Reshaping a minibinder for a HAD family hydrolase

An arginine stands on a helix of this HAD family hydrolase from Actinomycetes, offering a binder both a charged tip to pair with and a long stem to lean against. Beside it lies a largely hydrophobic patch of helix and strand, the site addressed here by a 94-residue helical minibinder.

Target sequence: MRGLIVDYFGVLDGTEEDRESWREIFIGARANDVRLAVLSNEPEGPGADRVREDARAYGIDHVVLSGLTGVEKPDPEAFLEAARRLELEPRECVMVDDAIENVLGAVQTGMIGVFYQVFDRAAVEIRGLLGLDEAV

Starting binder: SKKARKKAIRLFGQFSELISRQLASFSGDLRENAEKLIEAIFENQDEVIDKIESMPIGDDISEDEFKDLVEFVAENFGIDEDDALDVYEAVVNN

Every structure and binding effect described here is computed, and none is measured.

The arginine is the target's Arg121. At the start, the binder's third helix meets it with a salt bridge from Asp46 and packing from Ile49. The second helix sets Phe42 against the target's Ile100, Val103, Gly113 and Phe115, while the first runs from the target's Val124 and Glu125 past Ile112 to Val107 and Gln108. Each round makes its swaps in the current lead, the best design up to that point.

Round 1. With glutamine in place of both Ile9 and Glu39, the binder comes out behind in the prediction. Gln9, on the first helix, keeps isoleucine's contacts with the target's Arg121 and Val124 but loses Glu125. Position 39, on the second helix, rests on the target's Leu104 either way. A polar amide may be a poor substitute for isoleucine's hydrocarbon, though either swap could be responsible. The starting design remains the current lead.

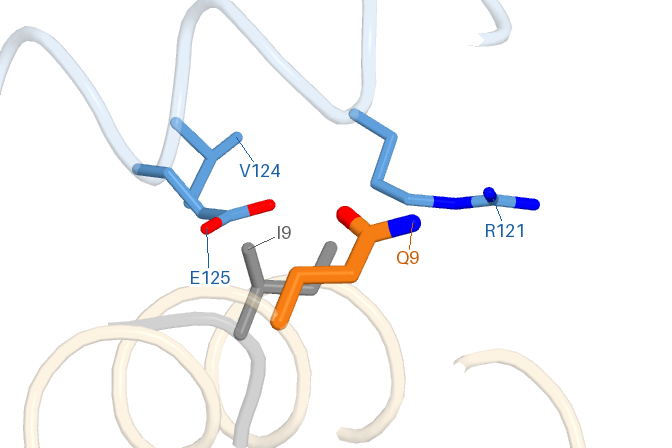
Glutamine (orange) in place of Ile9 (gray), with the target's Arg121, Val124 and Glu125 in blue. Each close-up shows one of several predicted models, with close polar atoms joined by dashes; only those that persist from model to model count as bonds in the text.

Round 2. Leucine in place of Glu35, on the second helix, is predicted to improve binding. Both side chains lie against the target's Gln108, but leucine can cover it without drawing a charge out of water, a plausible source of the gain. Elsewhere, the binder's Ser20 picks up the target's Val107 as Ile38 lets go of it, and the binder's Gln45 settles against Arg121. Leu35 is carried forward.

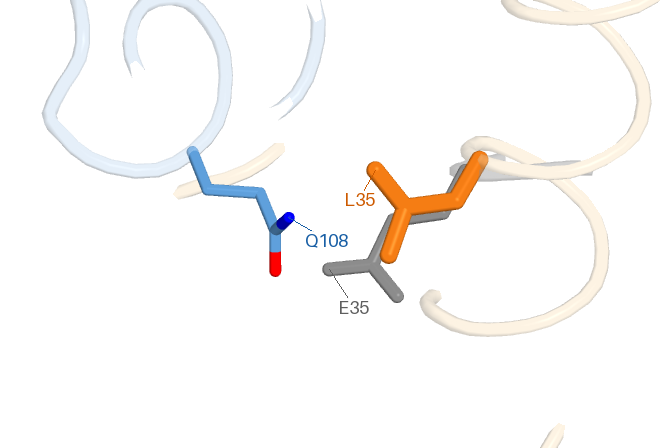
Leucine in place of Glu35, beside the target's Gln108.

Round 3. Leucine in place of Ile9, together with isoleucine in place of Arg31, is far inferior by the score. Leu9 still meets the target's Arg121 and Val124. On the second helix, Arg31 only grazes the target's Gln108 in the current lead, and Ile31 makes no lasting contact. The binder's Gln45 and Ile49 also lose their packing against Arg121, which suggests a disturbance reaching the third helix. The blame cannot be divided, and neither swap is kept.

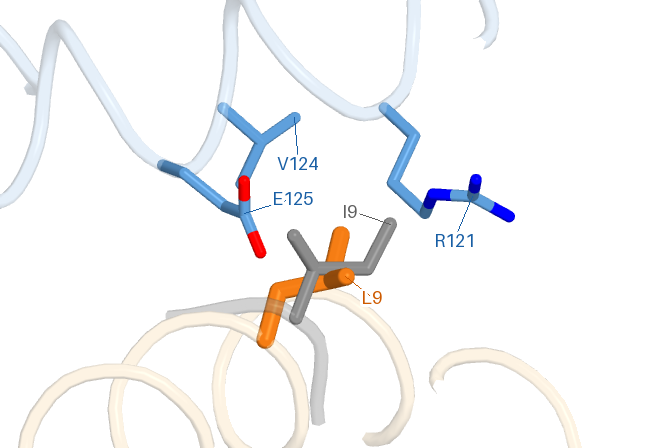
Leucine in place of Ile9, with the target's Arg121, Val124 and Glu125.

Round 4. Alanine in place of Glu17, on the first helix, comes out ahead in the prediction. Like the glutamate, it touches the target's Ile112, and a methyl group probably suits that hydrophobic neighbor better than a carboxylate does. The binder also gains contacts from Arg10 to the target's Gly128 and from Phe42 to Val107. Ala17 joins Leu35 in the current lead.

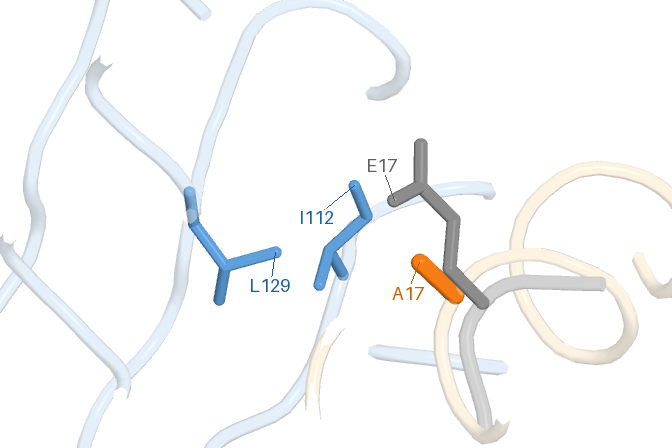
Alanine in place of Glu17, near the target's Ile112 and Leu129.

Round 5. Phenylalanine in place of Ser20 and tyrosine in place of Ile49 are together predicted to weaken binding greatly. Position 20 leaves the target's Val107 for Leu104 and Gln108, while position 49 leaves Arg121 to press against Glu125 and hydrogen bond with it. The whole binder sits differently, perhaps because one or both rings are too bulky for the original fit. Both swaps are dropped.

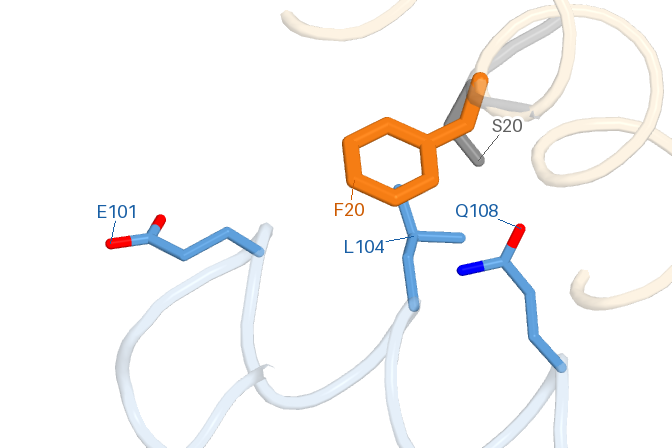
Phenylalanine in place of Ser20, with the old binder laid onto the new pose beside the target's Glu101, Leu104 and Gln108.

Round 6. Histidine in place of Gly13, on the first helix, leaves the prediction about level. Glycine hardly reaches the target's Glu125 and Leu129, whereas histidine lies against both and hydrogen bonds to Glu125. The binder's Ile38 also regains Val107. However, its Ile9, Arg10 and Phe12 lose the target's Arg121, Gly128 and Glu125, respectively, so gains and losses may cancel. Gly13 stays.

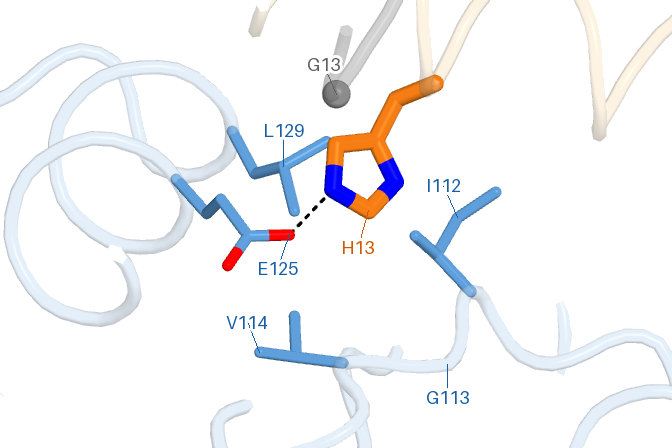
Histidine in place of Gly13, among the target's Ile112, Gly113, Val114, Glu125 and Leu129.

Round 7. A variant with glycine in place of Lys6 and methionine in place of Glu39 is inferior by the score. Lys6 rests on the target's Val124, which glycine only brushes. Met39 keeps the contact with the target's Leu104, while the binder's Phe42 loses Val107. Glycine removes packing surface and tends to loosen helices, which could explain the setback, but its effect is not separated from methionine's. The current lead stands.

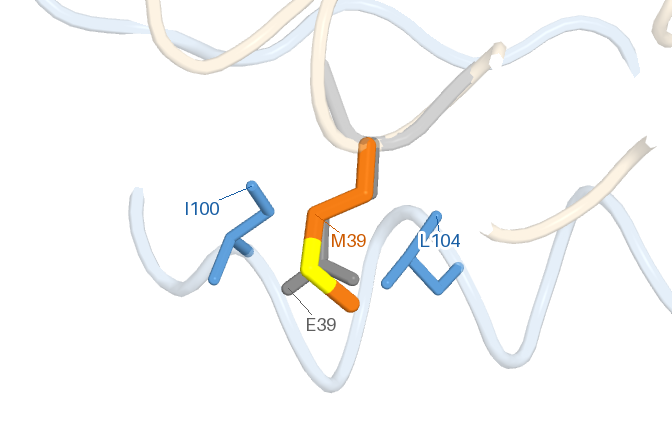
Methionine in place of Glu39, with the target's Ile100 and Leu104.

Round 8. Valine in place of Leu23, along with lysine in place of Glu39, is predicted to strengthen binding. Val23, on the first helix, keeps leucine's contacts with the target's Val107 and Gln108, and Lys39 adds the target's Ile100 to Leu104. The binder's Gln45 trades a hydrogen bond to Gln117 for one to Arg121, and its Arg10 slips away from Gly128. Lysine's long chain and positive charge may suit a hydrophobic spot bordered by acidic residues, though the credit belongs to the pair. Both swaps enter the current lead.

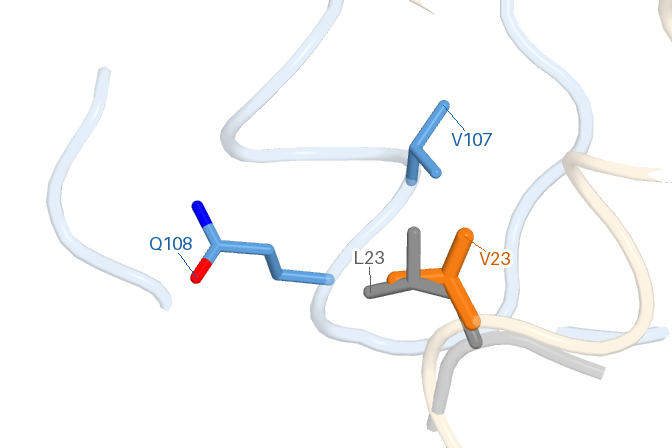
Valine in place of Leu23, facing the target's Val107 and Gln108.

Round 9. Valine in place of Ile49, on the third helix, makes little difference to the prediction. Isoleucine leans on the target's Arg121, while valine, a carbon shorter, has no consistent partner. That contact appears dispensable, possibly because other binder residues also engage the arginine. The current lead keeps Ile49.

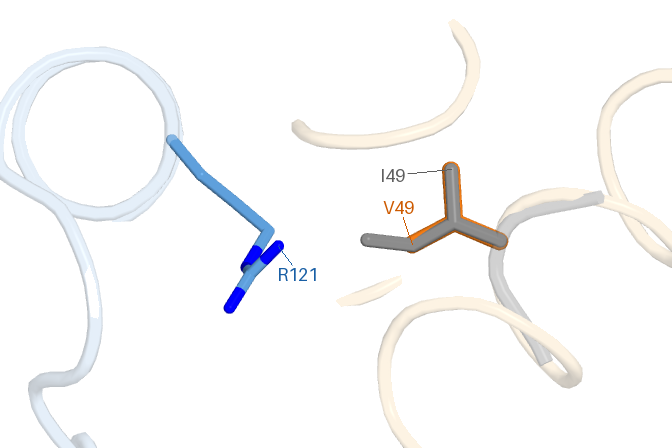
Valine in place of Ile49, shown with the target's Arg121.

Round 10. With tyrosine in place of Arg10, predicted binding is essentially unchanged. The arginine, on the first helix, skims the target's Val124, Gly128 and Asp133. Tyrosine makes firmer contact with Gly128, where the absence of a side chain leaves room for a ring, but the binder's Ile9 loses Glu125. The exchange seems to be an even one, and Arg10 remains.

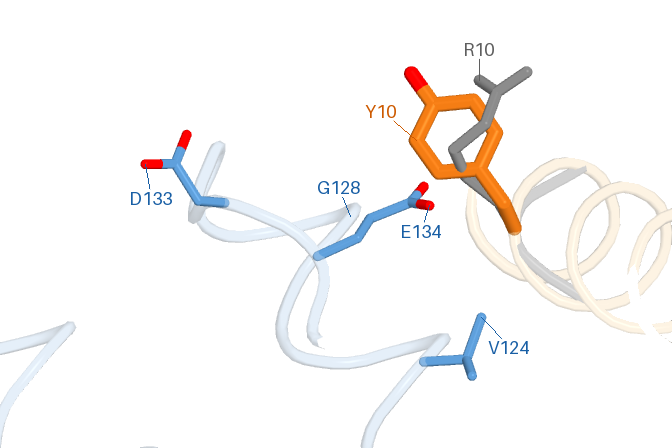
Tyrosine in place of Arg10, near the target's Val124, Gly128, Asp133 and Glu134.

Round 11. Leucine in place of Glu81 roughly ties with the current lead by the score. This position is on the binder's fifth helix, away from the interface, and neither side chain has a stable contact with the target. Trading an acid for a hydrocarbon presumably offers little where there is no target surface to cover. The swap is set aside.

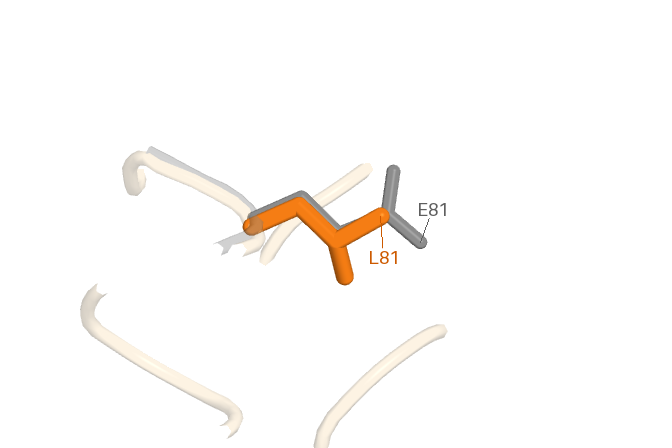
Leucine in place of Glu81, with no target residue close enough to draw.

Round 12. Methionine in place of Arg21, on the first helix, is predicted to leave binding much as it is. Both residues lie against the target's Ile112. Arginine's hydrocarbon stem probably supplies much the same packing as methionine, with its charged tip free to face water. Arg21 is retained.

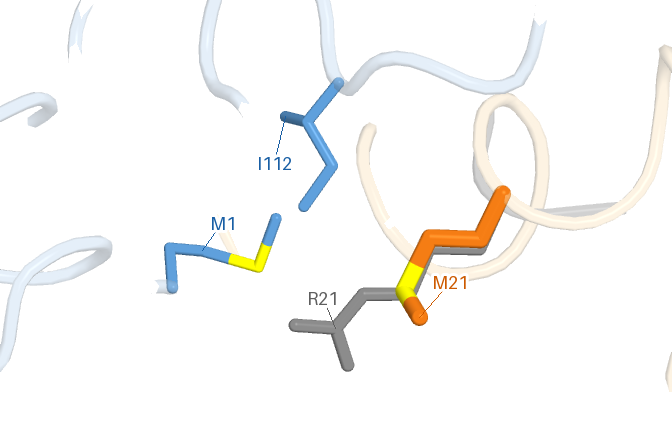
Methionine in place of Arg21, beside the target's Met1 and Ile112.

Round 13. Tyrosine in place of Leu35 comes out about even in the prediction. The ring keeps the target's Gln108 and extends to Leu104. The binder's Gln45 gains packing against Phe115 and moves a hydrogen bond from Arg121 to Gln117, while its Ile9 loses Glu125 and its Lys39 loses Ile100. Position 35 seems to accept either uncharged side chain, with no net reward for extra size. Leu35 stays.

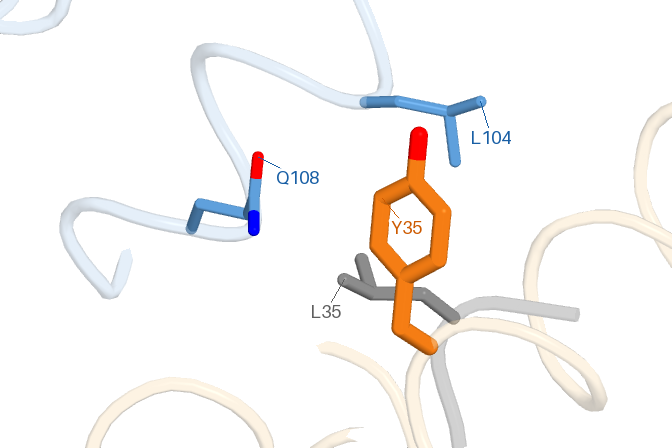
Tyrosine in place of Leu35, with the target's Leu104 and Gln108.

Round 14. Glycine in place of Ser25 and leucine in place of Ile38 have no clear combined effect on predicted binding. Position 25 has no regular contact with the target in either form. Ile38 lightly touches the target's Leu104, and Leu38 touches Leu104 and Val107 just as lightly. The binder's Ser20 gains Ile112 and its Leu35 gains Leu104, and the contacts do not explain why this brings no benefit. Neither swap is carried forward.

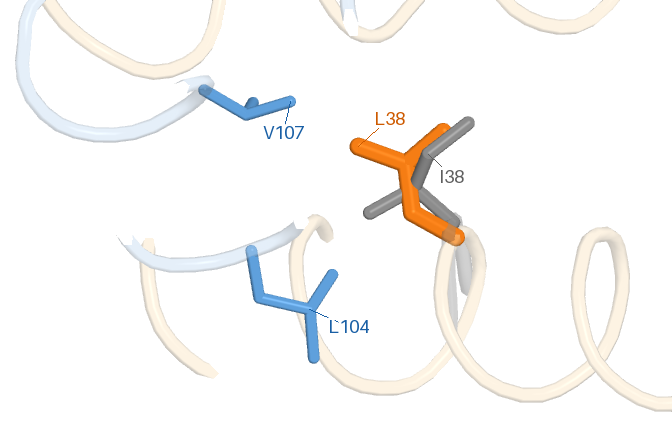
Leucine in place of Ile38, near the target's Leu104 and Val107.

Round 15. With asparagine in place of Lys39 and phenylalanine in place of Glu43, the design comes out far behind in the prediction. The shorter Asn39 holds the target's Leu104 but loses Ile100, which position 43 touches both before and after. The binder's Phe42 gives up Leu104 as Ile38 gains it. Losing lysine's reach and charge may hurt, or the new ring may crowd Phe42, and the paired swaps leave this open. Both are discarded.

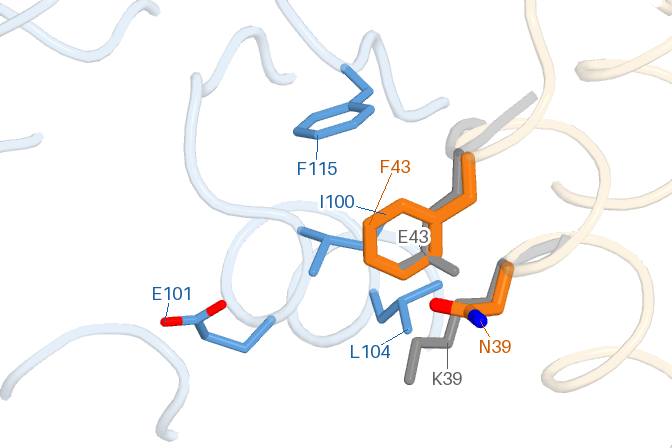
Asparagine in place of Lys39 and phenylalanine in place of Glu43, with the target's Ile100, Glu101, Leu104 and Phe115.

Round 16. Glutamine in place of Val23 is predicted to impair binding. It stays against the target's Val107 and adds a hydrogen bond to that residue's backbone, but loses Gln108. The binder's Lys39 loses Ile100, while its Gln45 gains packing against Phe115 and switches a hydrogen bond from Arg121 to Gln117. The new bond to Val107 probably fails to repay the cost of putting a polar group where a hydrophobic one fits. Val23 is kept.

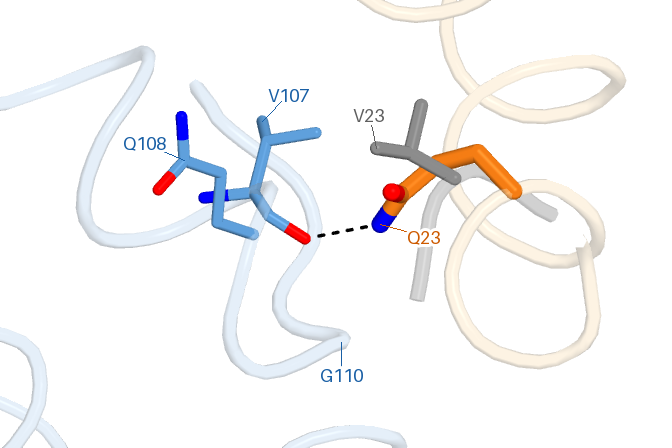
Glutamine in place of Val23, beside the target's Val107, Gln108 and Gly110.

Round 17. Arginine in place of Lys6 is neither superior nor inferior by the score. In the current lead, lysine only grazes the target's Val124, and arginine lies against it more fully. Both are long and positively charged, and the extra contact at this edge of the interface seems to count for little. Lys6 stays.

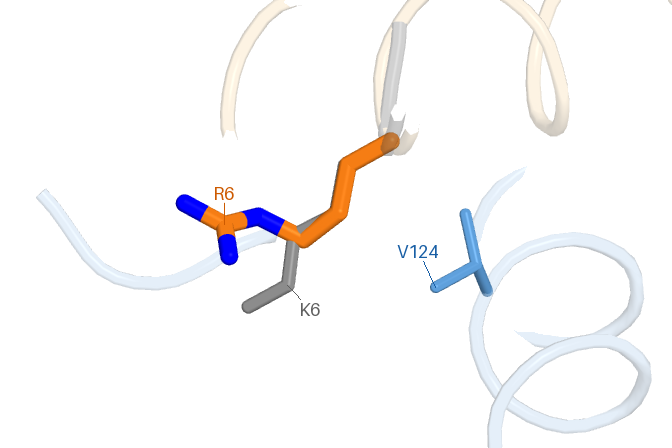
Arginine in place of Lys6, next to the target's Val124.

The best design overall is the one from round 8, which comes out far ahead of the start in the prediction and has a confidently modelled interface. It carries alanine in place of Glu17, valine in place of Leu23, leucine in place of Glu35 and lysine in place of Glu39.

Final binder: SKKARKKAIRLFGQFSALISRQVASFSGDLRENALKLIKAIFENQDEVIDKIESMPIGDDISEDEFKDLVEFVAENFGIDEDDALDVYEAVVNN

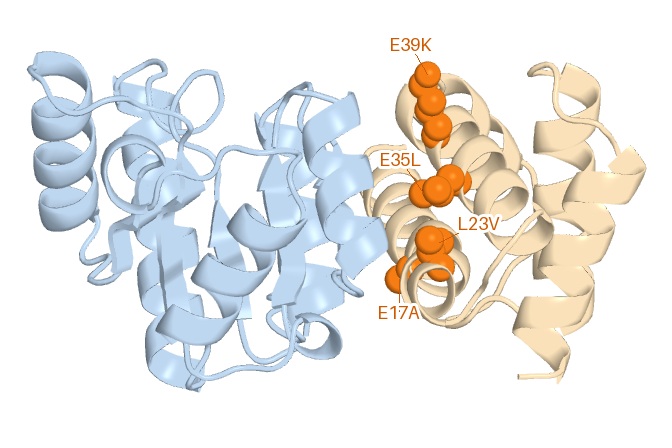
The whole final complex, with the target in pale blue, the binder in pale orange and the side chains that differ from the start as orange spheres.

Against this target, the predictions favor nonpolar side chains facing the stretch from Val107 to Ile112. On the binder, that means alanine over glutamate at 17, leucine or tyrosine over glutamate at 35, and a hydrophobic residue such as valine over glutamine at 23. Lysine at 39, spanning the target's Ile100 and Leu104, is also favored, although its benefit appears only alongside Val23.

The modelled interface centers on the binder's aromatic Phe42, set among the target's Ile100, Val103, Leu104 and Phe115, and on its polar Gln45 and acidic Asp46, which engage Arg121. These positions are never swapped, so the case for them rests on contacts alone. The binder's Ile9 covers the target's Arg121, Val124 and Glu125, and its Arg31 hydrogen bonds to the backbone of Gln108. Both look worth keeping, since the paired swaps that remove them fall behind.

The predictions disfavor aromatic rings at binder positions 20 and 49 together, asparagine at 39 with phenylalanine at 43, and glycine at 6 with methionine at 39. They are largely indifferent to extra contact from positions 6, 10 and 13. What they favor most clearly is clearing the binder's glutamates from positions 17 and 35 while preserving the fit around them.